Client: The target is the acyl-CoA thioester hydrolase YbgC.

Target sequence: MYIAETTLRVRYAETDQMGYVYYGNYASFYEIGRTEALRSLGFSYRQMEEEMGVMMPVLDLHVQFKAPAYYDDELRVEVRIPELPQTRMRFDYRLYNTGGKLINEGSTTLVFVNKASGRPCRAPEALRTVLEPYYT

Starting minibinder: SPEDIDVEVERYDSDDPYPPPYGNGPKSITIIAYPRGSSPDDDEALRGMTLPEFLLAEFLVYRALARL

Structure prediction before any mutation:
């Protein structure tokens, strides 16, 4: 399967009065991870929307909280694409703190939607072709 | 419209929070959007959705998370 990593730094805006990242901000961390994972494959959301005419809205979100994250932490966001995408694309996420501790796990399911028809469609063939070698 | 999309939210809170001072916050959260009158696993209903409905569904998923 395809696996990508990126890093992010927790900012004040992402923390609450208890000194930790507010629960809702993990979805933003997942988005950072998956957009960078697609970019590492040669695809941006802008390119897919403007050049391929395809959007990728999120339909579901799963989050498991294992430990808090704090202002100024550097988090490693590991993104796994467990299956070759068809109409849907699943992303699995693992977040590690500076010490290498797994602090958060999650998943999202996205759907490919053709902008012109407004209907669900298959993942772009170019994306599937690049991903194929990781799935035998 | 919001009336055309339902959002299912499941929140399971920790009885054994870790580490302190994390408290008794959520252990896990599941948020799933789907067409009103169907279920999360109704693929035929999902195929009937339009782009505006998909974008609304995404917005509602993120809004539900932010309110927890």
């Amino acid at each position: 399967m395809y696996i990508a990593e990126t890093t992010l730094r927790v900012r004040y805006a992402e923390t609450d009065q208890m000194g930790y990242v507010y629960y809702g901000n993990y979805a933003s961390f997942y988005e950072i991870g998956r957009t960078e994972a697609l970019r590492s494959l040669g695809f941006s959301y802008r390119q897919m929307e403007e050049e391929m005419g395809v959007m990728m809205p999120v339909l579901d979100l799963h989050v498991q909280f294992k430990a808090p994250a704090y202002y100024d932490d550097e988090l490693r966001v590991e993104v796994r694409i467990p299956e070759l995408p068809q109409t849907r694309m699943r992303f699995d996420y693992r977040l590690y703190n500076t010490g290498g501790k797994l602090i958060n796990e999650g998943s999202t399911t996205l759907v490919f939607v053709n902008k012109a028809s407004g209907r669900p469609c298959r993942a772009p063939e170019a994306l599937r072709t690049v991903l194929e070698p990781y799935y035998t | 419209s919001p009336e055309d999309i339902d959002v299912e939210v499941e929140r399971y809170d920790s009885d054994d929070p870790y580490p302190p001072p994390y408290g008794n916050g959520p252990k896990s959260i599941t948020i799933i959007a789907y067409p009103r009158g169907s279920s999360p696993d109704d693929d035929e209903a999902l195929r009937g959705m339009t782009l505006p409905e998909f974008l609304l569904a995404e917005f509602l998923v993120y809004r539900a998370l932010a309110r927890l």

Consultant: All structures and effects on binding discussed here are computed, not measured.

Client: What do the binder edits Leu51Tyr and Glu58Val do in the first round?

Consultant: Predicted affinity falls sharply. Leu51 sits against target Met55, Val113 and Gly118, with a backbone hydrogen bond to Gly118; tyrosine gives these up and lies on target Arg119 and Pro120. Val58 still touches target Pro57 but cannot make the glutamate's hydrogen bond to the backbone of target Val58. Either loss could matter, and the starting design remains the running best.

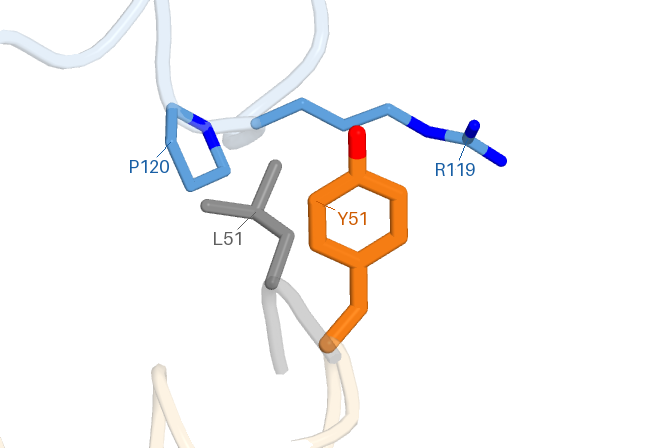
Leu51Tyr near target Arg119 and Pro120, with the old side chain gray, the new one orange and target residues blue. The close-ups each come from a single predicted structure, whose polar contacts are dashed; only those that persist from model to model count as bonds in the text.

Client: What about Ser28Ala with Ala33Gln?

Consultant: The pair is computed to be strongly unfavorable. Both lie in the binder's second strand, where Ser28 touches target Gln64 and Ala33 pairs its backbone with target Leu59. The variant has no reliable bound arrangement, so contacts cannot tell us which edit is responsible.

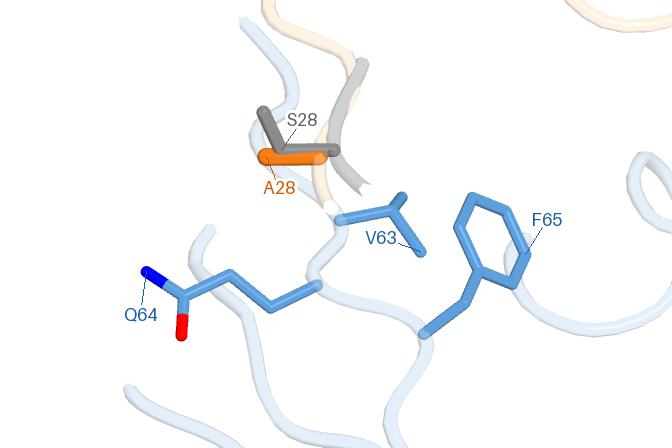
Ser28Ala with target Val63, Gln64 and Phe65.

Client: And Pro26Gln with Val61Ala?

Consultant: Predicted affinity drops a long way. The binder's loop residue Pro26 rests against target Tyr23 and Phe65, whereas glutamine only grazes the surface. In the binder's second helix, shortening Val61 removes its contact with target Leu61. Both edits give up hydrophobic packing, a plausible cause.

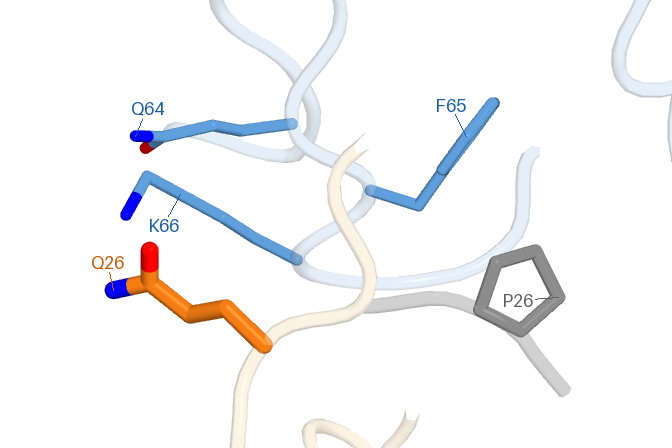
Pro26Gln beside target Gln64, Lys66 and Phe65.

Client: How do Ile31Glu and Glu58Asp fare?

Consultant: They are computed to be very unfavorable, and no dependable pose emerges. In the running best, Ile31 pairs its backbone with target Leu61, and Glu58 reaches the backbone of target Val58. A charge in that strand or a shorter reach from the helix might be disruptive, but this round cannot separate them.

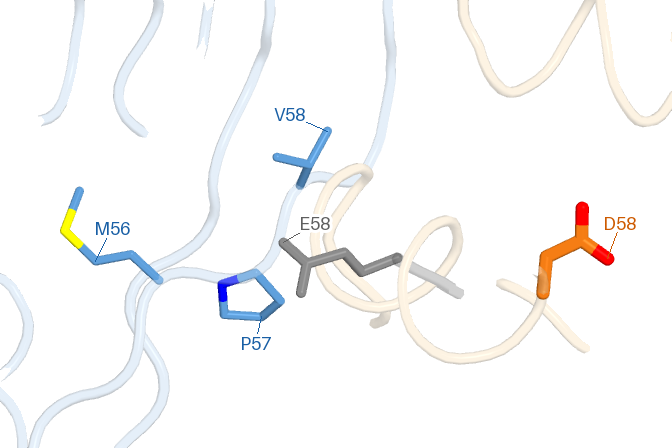
Glu58Asp, overlaid on the earlier pose, with target Met56, Pro57 and Val58.

Client: What happens with Leu51Gly and Arg67Ala?

Consultant: Predicted affinity falls. Gly51 keeps the backbone bond to target Gly118 but has no side chain to cover target Met55 and Val113, although binder Leu55 now touches Met55. Binder position 67 makes no lasting contact either way, so the missing leucine is the likelier cause.

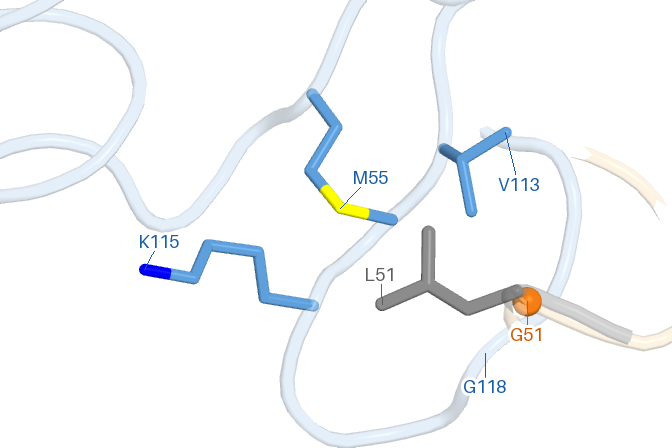
Leu51Gly with target Met55, Val113, Lys115 and Gly118.

Client: What do Met49Leu and Leu65Tyr give?

Consultant: Predicted affinity rises, and both edits enter the running best. Leu65, in the binder's second helix, touches target Gly24 and Leu61. Tyrosine keeps those, extends to target Tyr23, Ala27 and Val63, and hydrogen-bonds to the Tyr23 backbone. A larger ring with a polar tip seems to suit this patch. Leu49 retains the methionine's backbone bond to target Arg119, while binder Tyr62 trades its bond to target Arg34 for contact with target Val58.

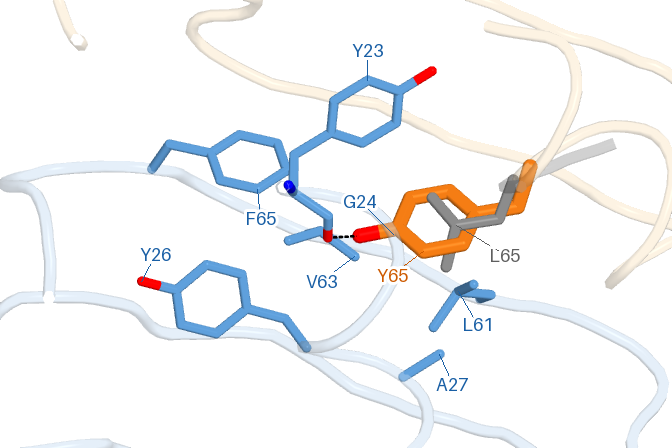
Leu65Tyr among target Tyr23, Gly24, Tyr26, Ala27, Leu61, Val63 and Phe65.

Client: Building on that, what of Tyr22Ala and Asp42Leu?

Consultant: Together they are computed to be unfavorable. The binder's Tyr22 leans on target Tyr20, and alanine loses that contact. Leu42 lies more closely against target Arg88 than the aspartate does, but removes a negative charge near it. Either loop edit could carry the cost.

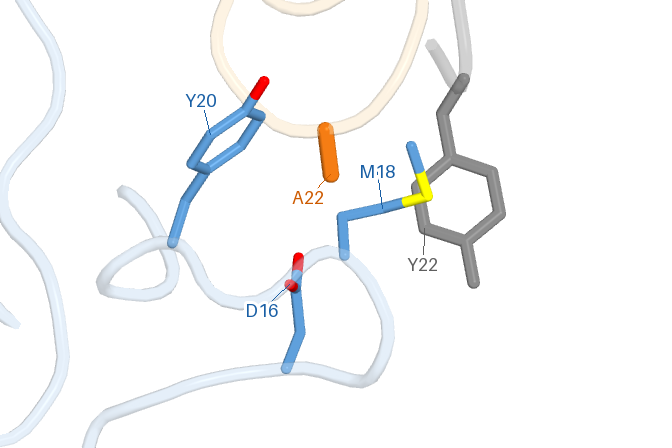
Tyr22Ala near target Asp16, Met18 and Tyr20.

Client: And Tyr62Val with Tyr65Phe?

Consultant: Predicted affinity declines. Valine at binder position 62 no longer reaches target Ala27 and Val58. Phenylalanine at 65 preserves the ring packing and adds the target's Phe65, but lacks the hydroxyl that bonds to the target Tyr23 backbone. Reach at one position and polarity at the other may both count.

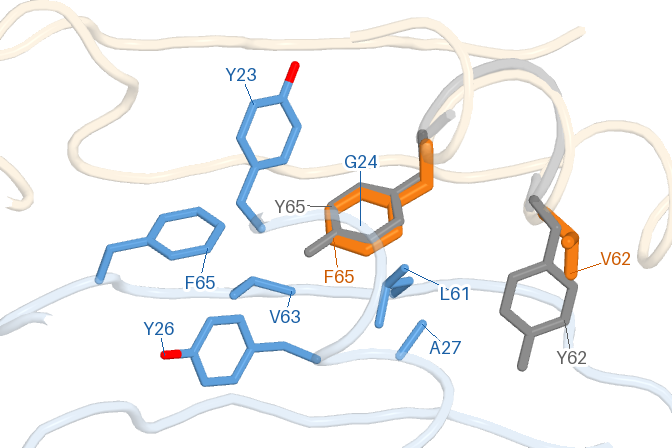
Tyr65Phe and Tyr62Val with target Tyr23, Gly24, Tyr26, Ala27, Leu61, Val63 and Phe65.

Client: What comes of Ala33Gly and Asp41Glu?

Consultant: This pair is also computed to be unfavorable. Gly33 keeps the backbone bond to target Leu59, and Glu41 loses only a marginal touch on target Arg88. Elsewhere, binder Pro26 leaves target Tyr23 and binder Ile32 leaves target His62. Glycine's flexibility may loosen the strand, though that is an inference.

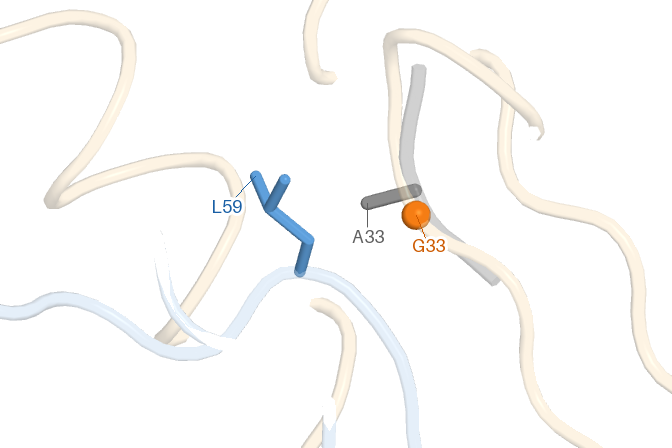
Ala33Gly beside target Leu59.

Client: How about Phe54Leu and Leu68Ala?

Consultant: They are computed to be favorable, and both join the running best. Phe54, in the binder's second helix, spans target Pro57, Leu59, Val111, Val113 and Pro120; leucine keeps only Val113 and Pro120. At the binder's end, Ala68 largely gives up the leucine's hold on target Tyr23. Those losses do not explain a gain, but binder Leu46 now meets target Arg88, Val61 meets target Leu59, and Tyr65 adds a bond from its backbone to target Tyr23. Smaller side chains may let their neighbors settle better.

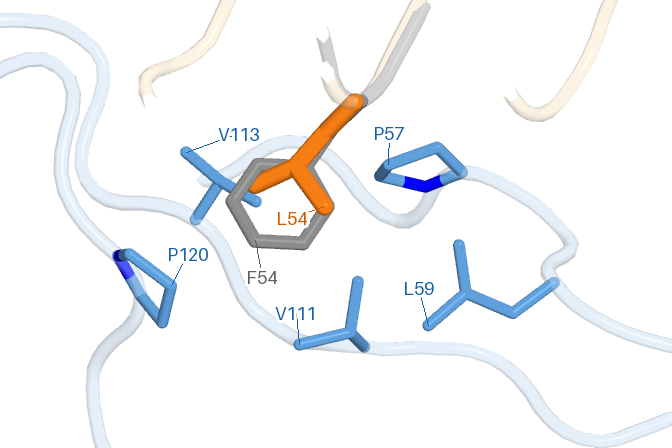
Phe54Leu with target Pro57, Leu59, Val111, Val113 and Pro120.

Client: What do Ile31Val and Glu58Gln do?

Consultant: Predicted affinity is essentially unchanged, so the running best stays. Val31 maintains the backbone pairing with target Leu61. Gln58 lies on target Pro57 and Val58 and bonds to the Val58 backbone, as glutamate does. The negative charge therefore appears dispensable when length and polarity are preserved.

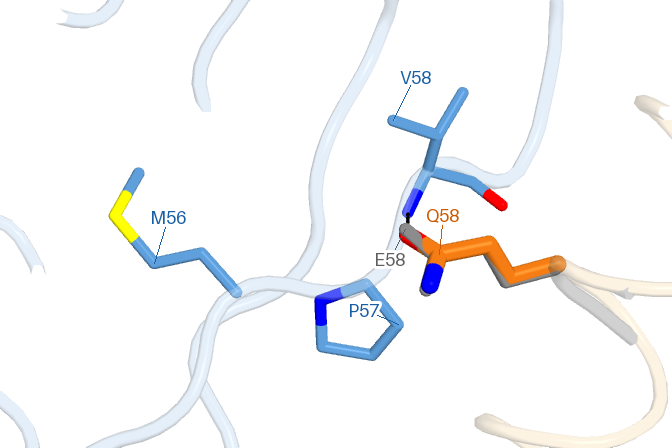
Glu58Gln with target Met56, Pro57 and Val58.

Client: And Ile32Ala with Asp43Phe?

Consultant: Predicted affinity falls steeply. Ile32 covers target Asp60 and His62, while alanine scarcely reaches the target strand. Phe43, in the binder's first helix, can lie against target Arg88 but cannot replace the aspartate's salt bridge. Binder Pro26 also loses target Tyr23 and Phe65, and new contacts from binder Pro17 and Tyr18 apparently do not compensate.

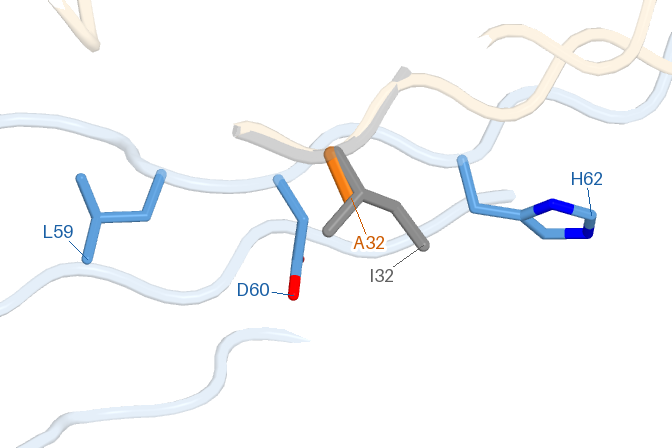
Ile32Ala near target Leu59, Asp60 and His62.

Client: What about Ile31Val with Leu49Met?

Consultant: The computed effect is neutral, and neither is kept. The strand bond to target Leu61 persists, and by now either residue at binder position 49 only brushes target Gly118, Arg119 and Pro120. Since restoring methionine seems to cost nothing, Tyr65 probably supplies the sixth round's gain.

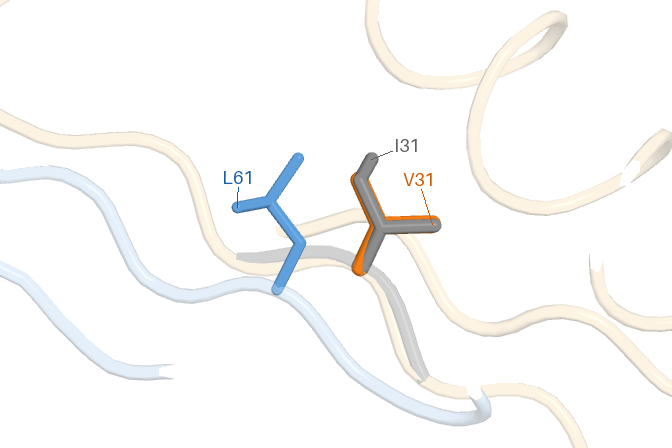
Ile31Val beside target Leu61.

Client: How do Ile29Leu and Glu58Asp turn out?

Consultant: Predicted affinity goes down. Leu29 keeps the backbone bond to target Val63 and the contact with target Phe65, but loses target Tyr23, as does binder Pro26. Asp58 retains the glutamate's contacts. This points toward isoleucine's branched shape fitting better, although a cost from the shorter aspartate cannot be excluded.

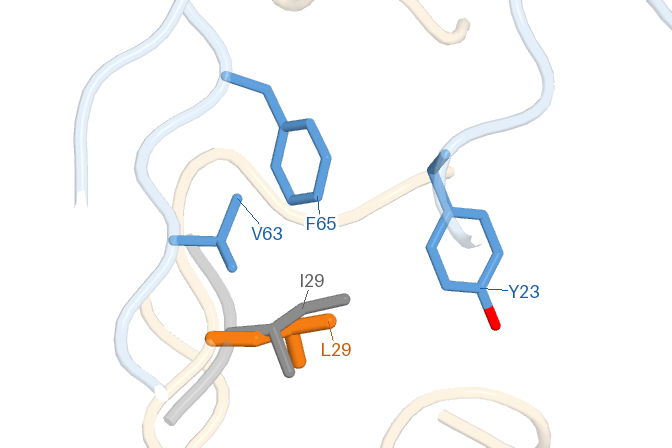
Ile29Leu with target Tyr23, Val63 and Phe65.

Client: And Pro26Lys with Tyr62Leu?

Consultant: The combination is computed to be unfavorable. Lysine hardly touches target Phe65, where proline nestles against both Phe65 and Tyr23. Leucine at 62, like valine earlier, loses target Ala27 and Val58. Both positions seem to prefer their original rings, though neither is changed alone.

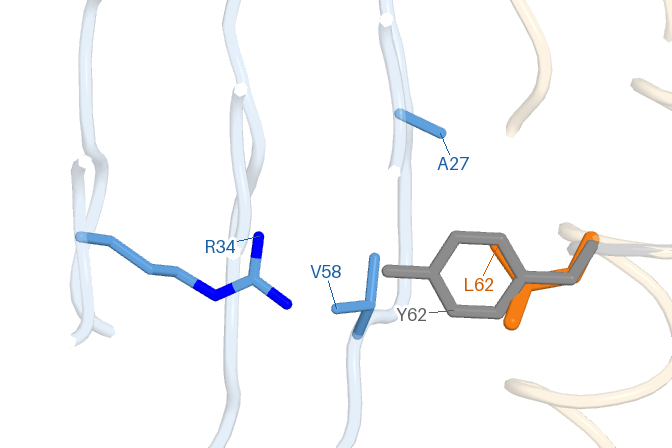
Tyr62Leu near target Ala27, Arg34 and Val58.

Client: What happens with Lys27Arg and Ile31Val?

Consultant: Predicted affinity holds about level, leaving the running best in place. These binder residues pair with target Phe65 and Leu61, respectively, through their backbones. Both bonds survive, which probably explains why similar side chains are interchangeable here.

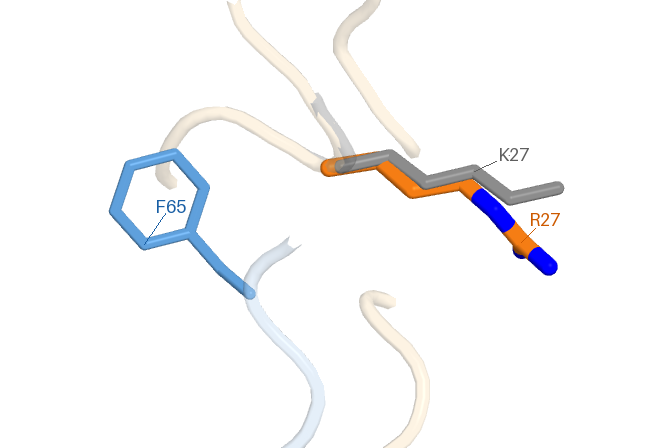
Lys27Arg beside target Phe65.

Client: What of Asp42Glu and Glu58Leu?

Consultant: They are computed to be heavily unfavorable, and the binder shifts position. Leu58 moves to target Gly24 and Leu61, abandoning the bond to the target Val58 backbone, while Glu42 loses a faint contact with target Arg88. Binder Ile32 leaves target Asp60 and His62, and the Asp43 salt bridge breaks. Together with the earlier valine, this suggests that a polar tip at 58 helps anchor the helix.

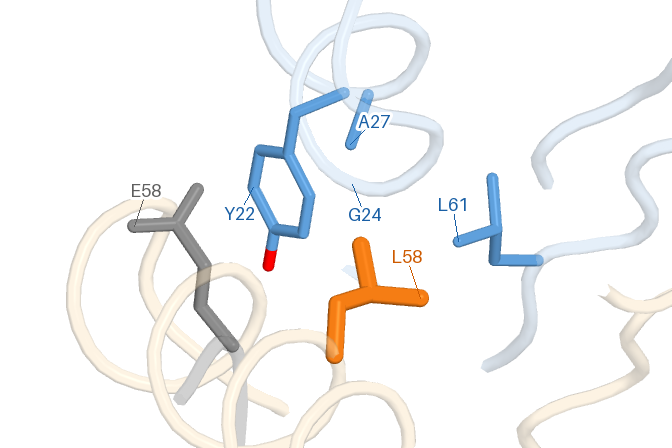
Glu58Leu, with the old binder overlaid on the new pose, near target Tyr22, Gly24, Ala27 and Leu61.

Client: And Ser28Ala with Ile31Val?

Consultant: Predicted affinity shows no clear change, so neither is carried forward. Ala28 touches target Gln64 as serine does, and Val31 still pairs with target Leu61. This tolerance makes Ala33Gln the likelier source of the second round's drop, although the surrounding design differs.

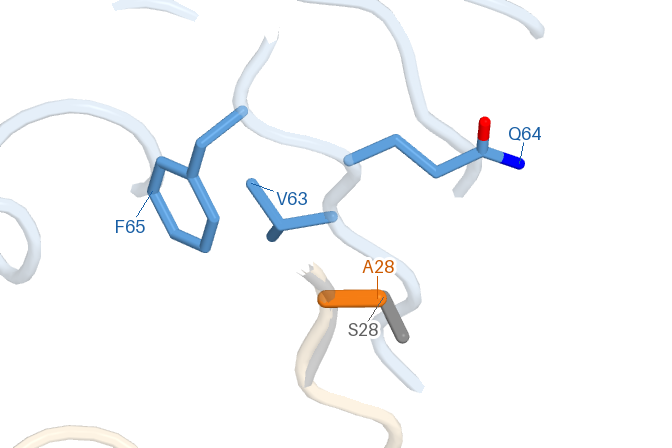
Ser28Ala alongside target Val63, Gln64 and Phe65.

Client: What do Glu58Gln and Ala66Glu give?

Consultant: The pair is computed to be roughly neutral and is not kept. Glutamine again reproduces the glutamate's contacts with target Pro57 and Val58. Glu66 keeps the alanine's backbone bond to target Tyr22 and loses the one to Tyr23, with no evident penalty.

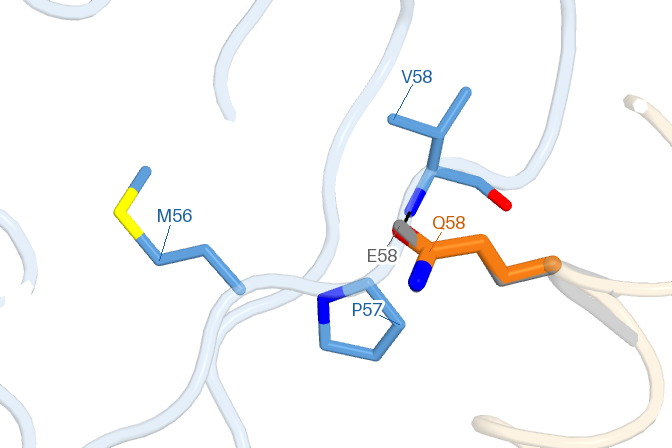
Glu58Gln against target Met56, Pro57 and Val58.

Client: Which design is best overall?

Consultant: The tenth round's, which carries Met49Leu, Phe54Leu, Leu65Tyr and Leu68Ala. Its predicted affinity exceeds that of the start, and its interface is modelled with confidence.

Final sequence: SPEDIDVEVERYDSDDPYPPPYGNGPKSITIIAYPRGSSPDDDEALRGLTLPELLLAEFLVYRAYARA

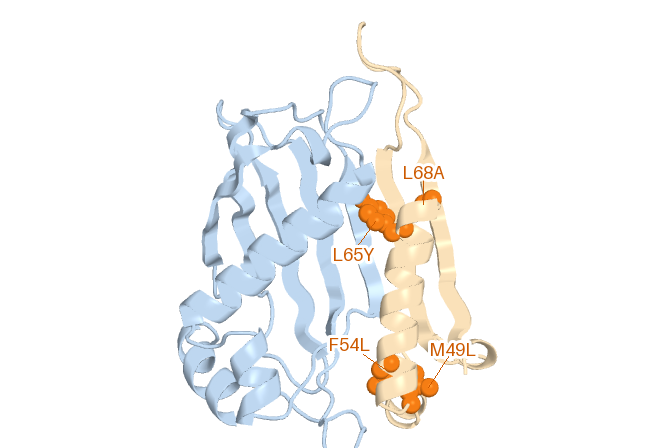
The final complex, with the target pale blue, the binder pale orange and side chains that differ from the start as orange spheres.

Client: So what does this target want from a binder?

Consultant: The predictions favor a strand whose backbone, at binder positions 27, 29, 31 and 33, pairs with target Phe65, Val63, Leu61 and Leu59. Around it they favor Pro26 and Ile29 against target Tyr23 and Phe65, Ile32 over target Asp60 and His62, alanine at 33, and Asp43 opposite target Arg88.

Along the binder's second helix, they favor leucines at 51 and 54 on the hydrophobic patch around target Val113, and glutamate or glutamine at 58 to reach the target Val58 backbone. They also favor tyrosine at 62 over target Ala27, and tyrosine at 65, packing near target Gly24 while bonding to the Tyr23 backbone. Conservative changes at binder positions 27, 28, 31 and 49 appear tolerated.

Because the edits come in pairs, the cautions are inferences. The predictions argue against a hydrophobic residue at binder position 58, a charge at 31, glycine or glutamine at 33, and glycine or tyrosine at 51. They also argue against replacing Pro26 or Asp43, or trimming Ile32, Val61 or Tyr62.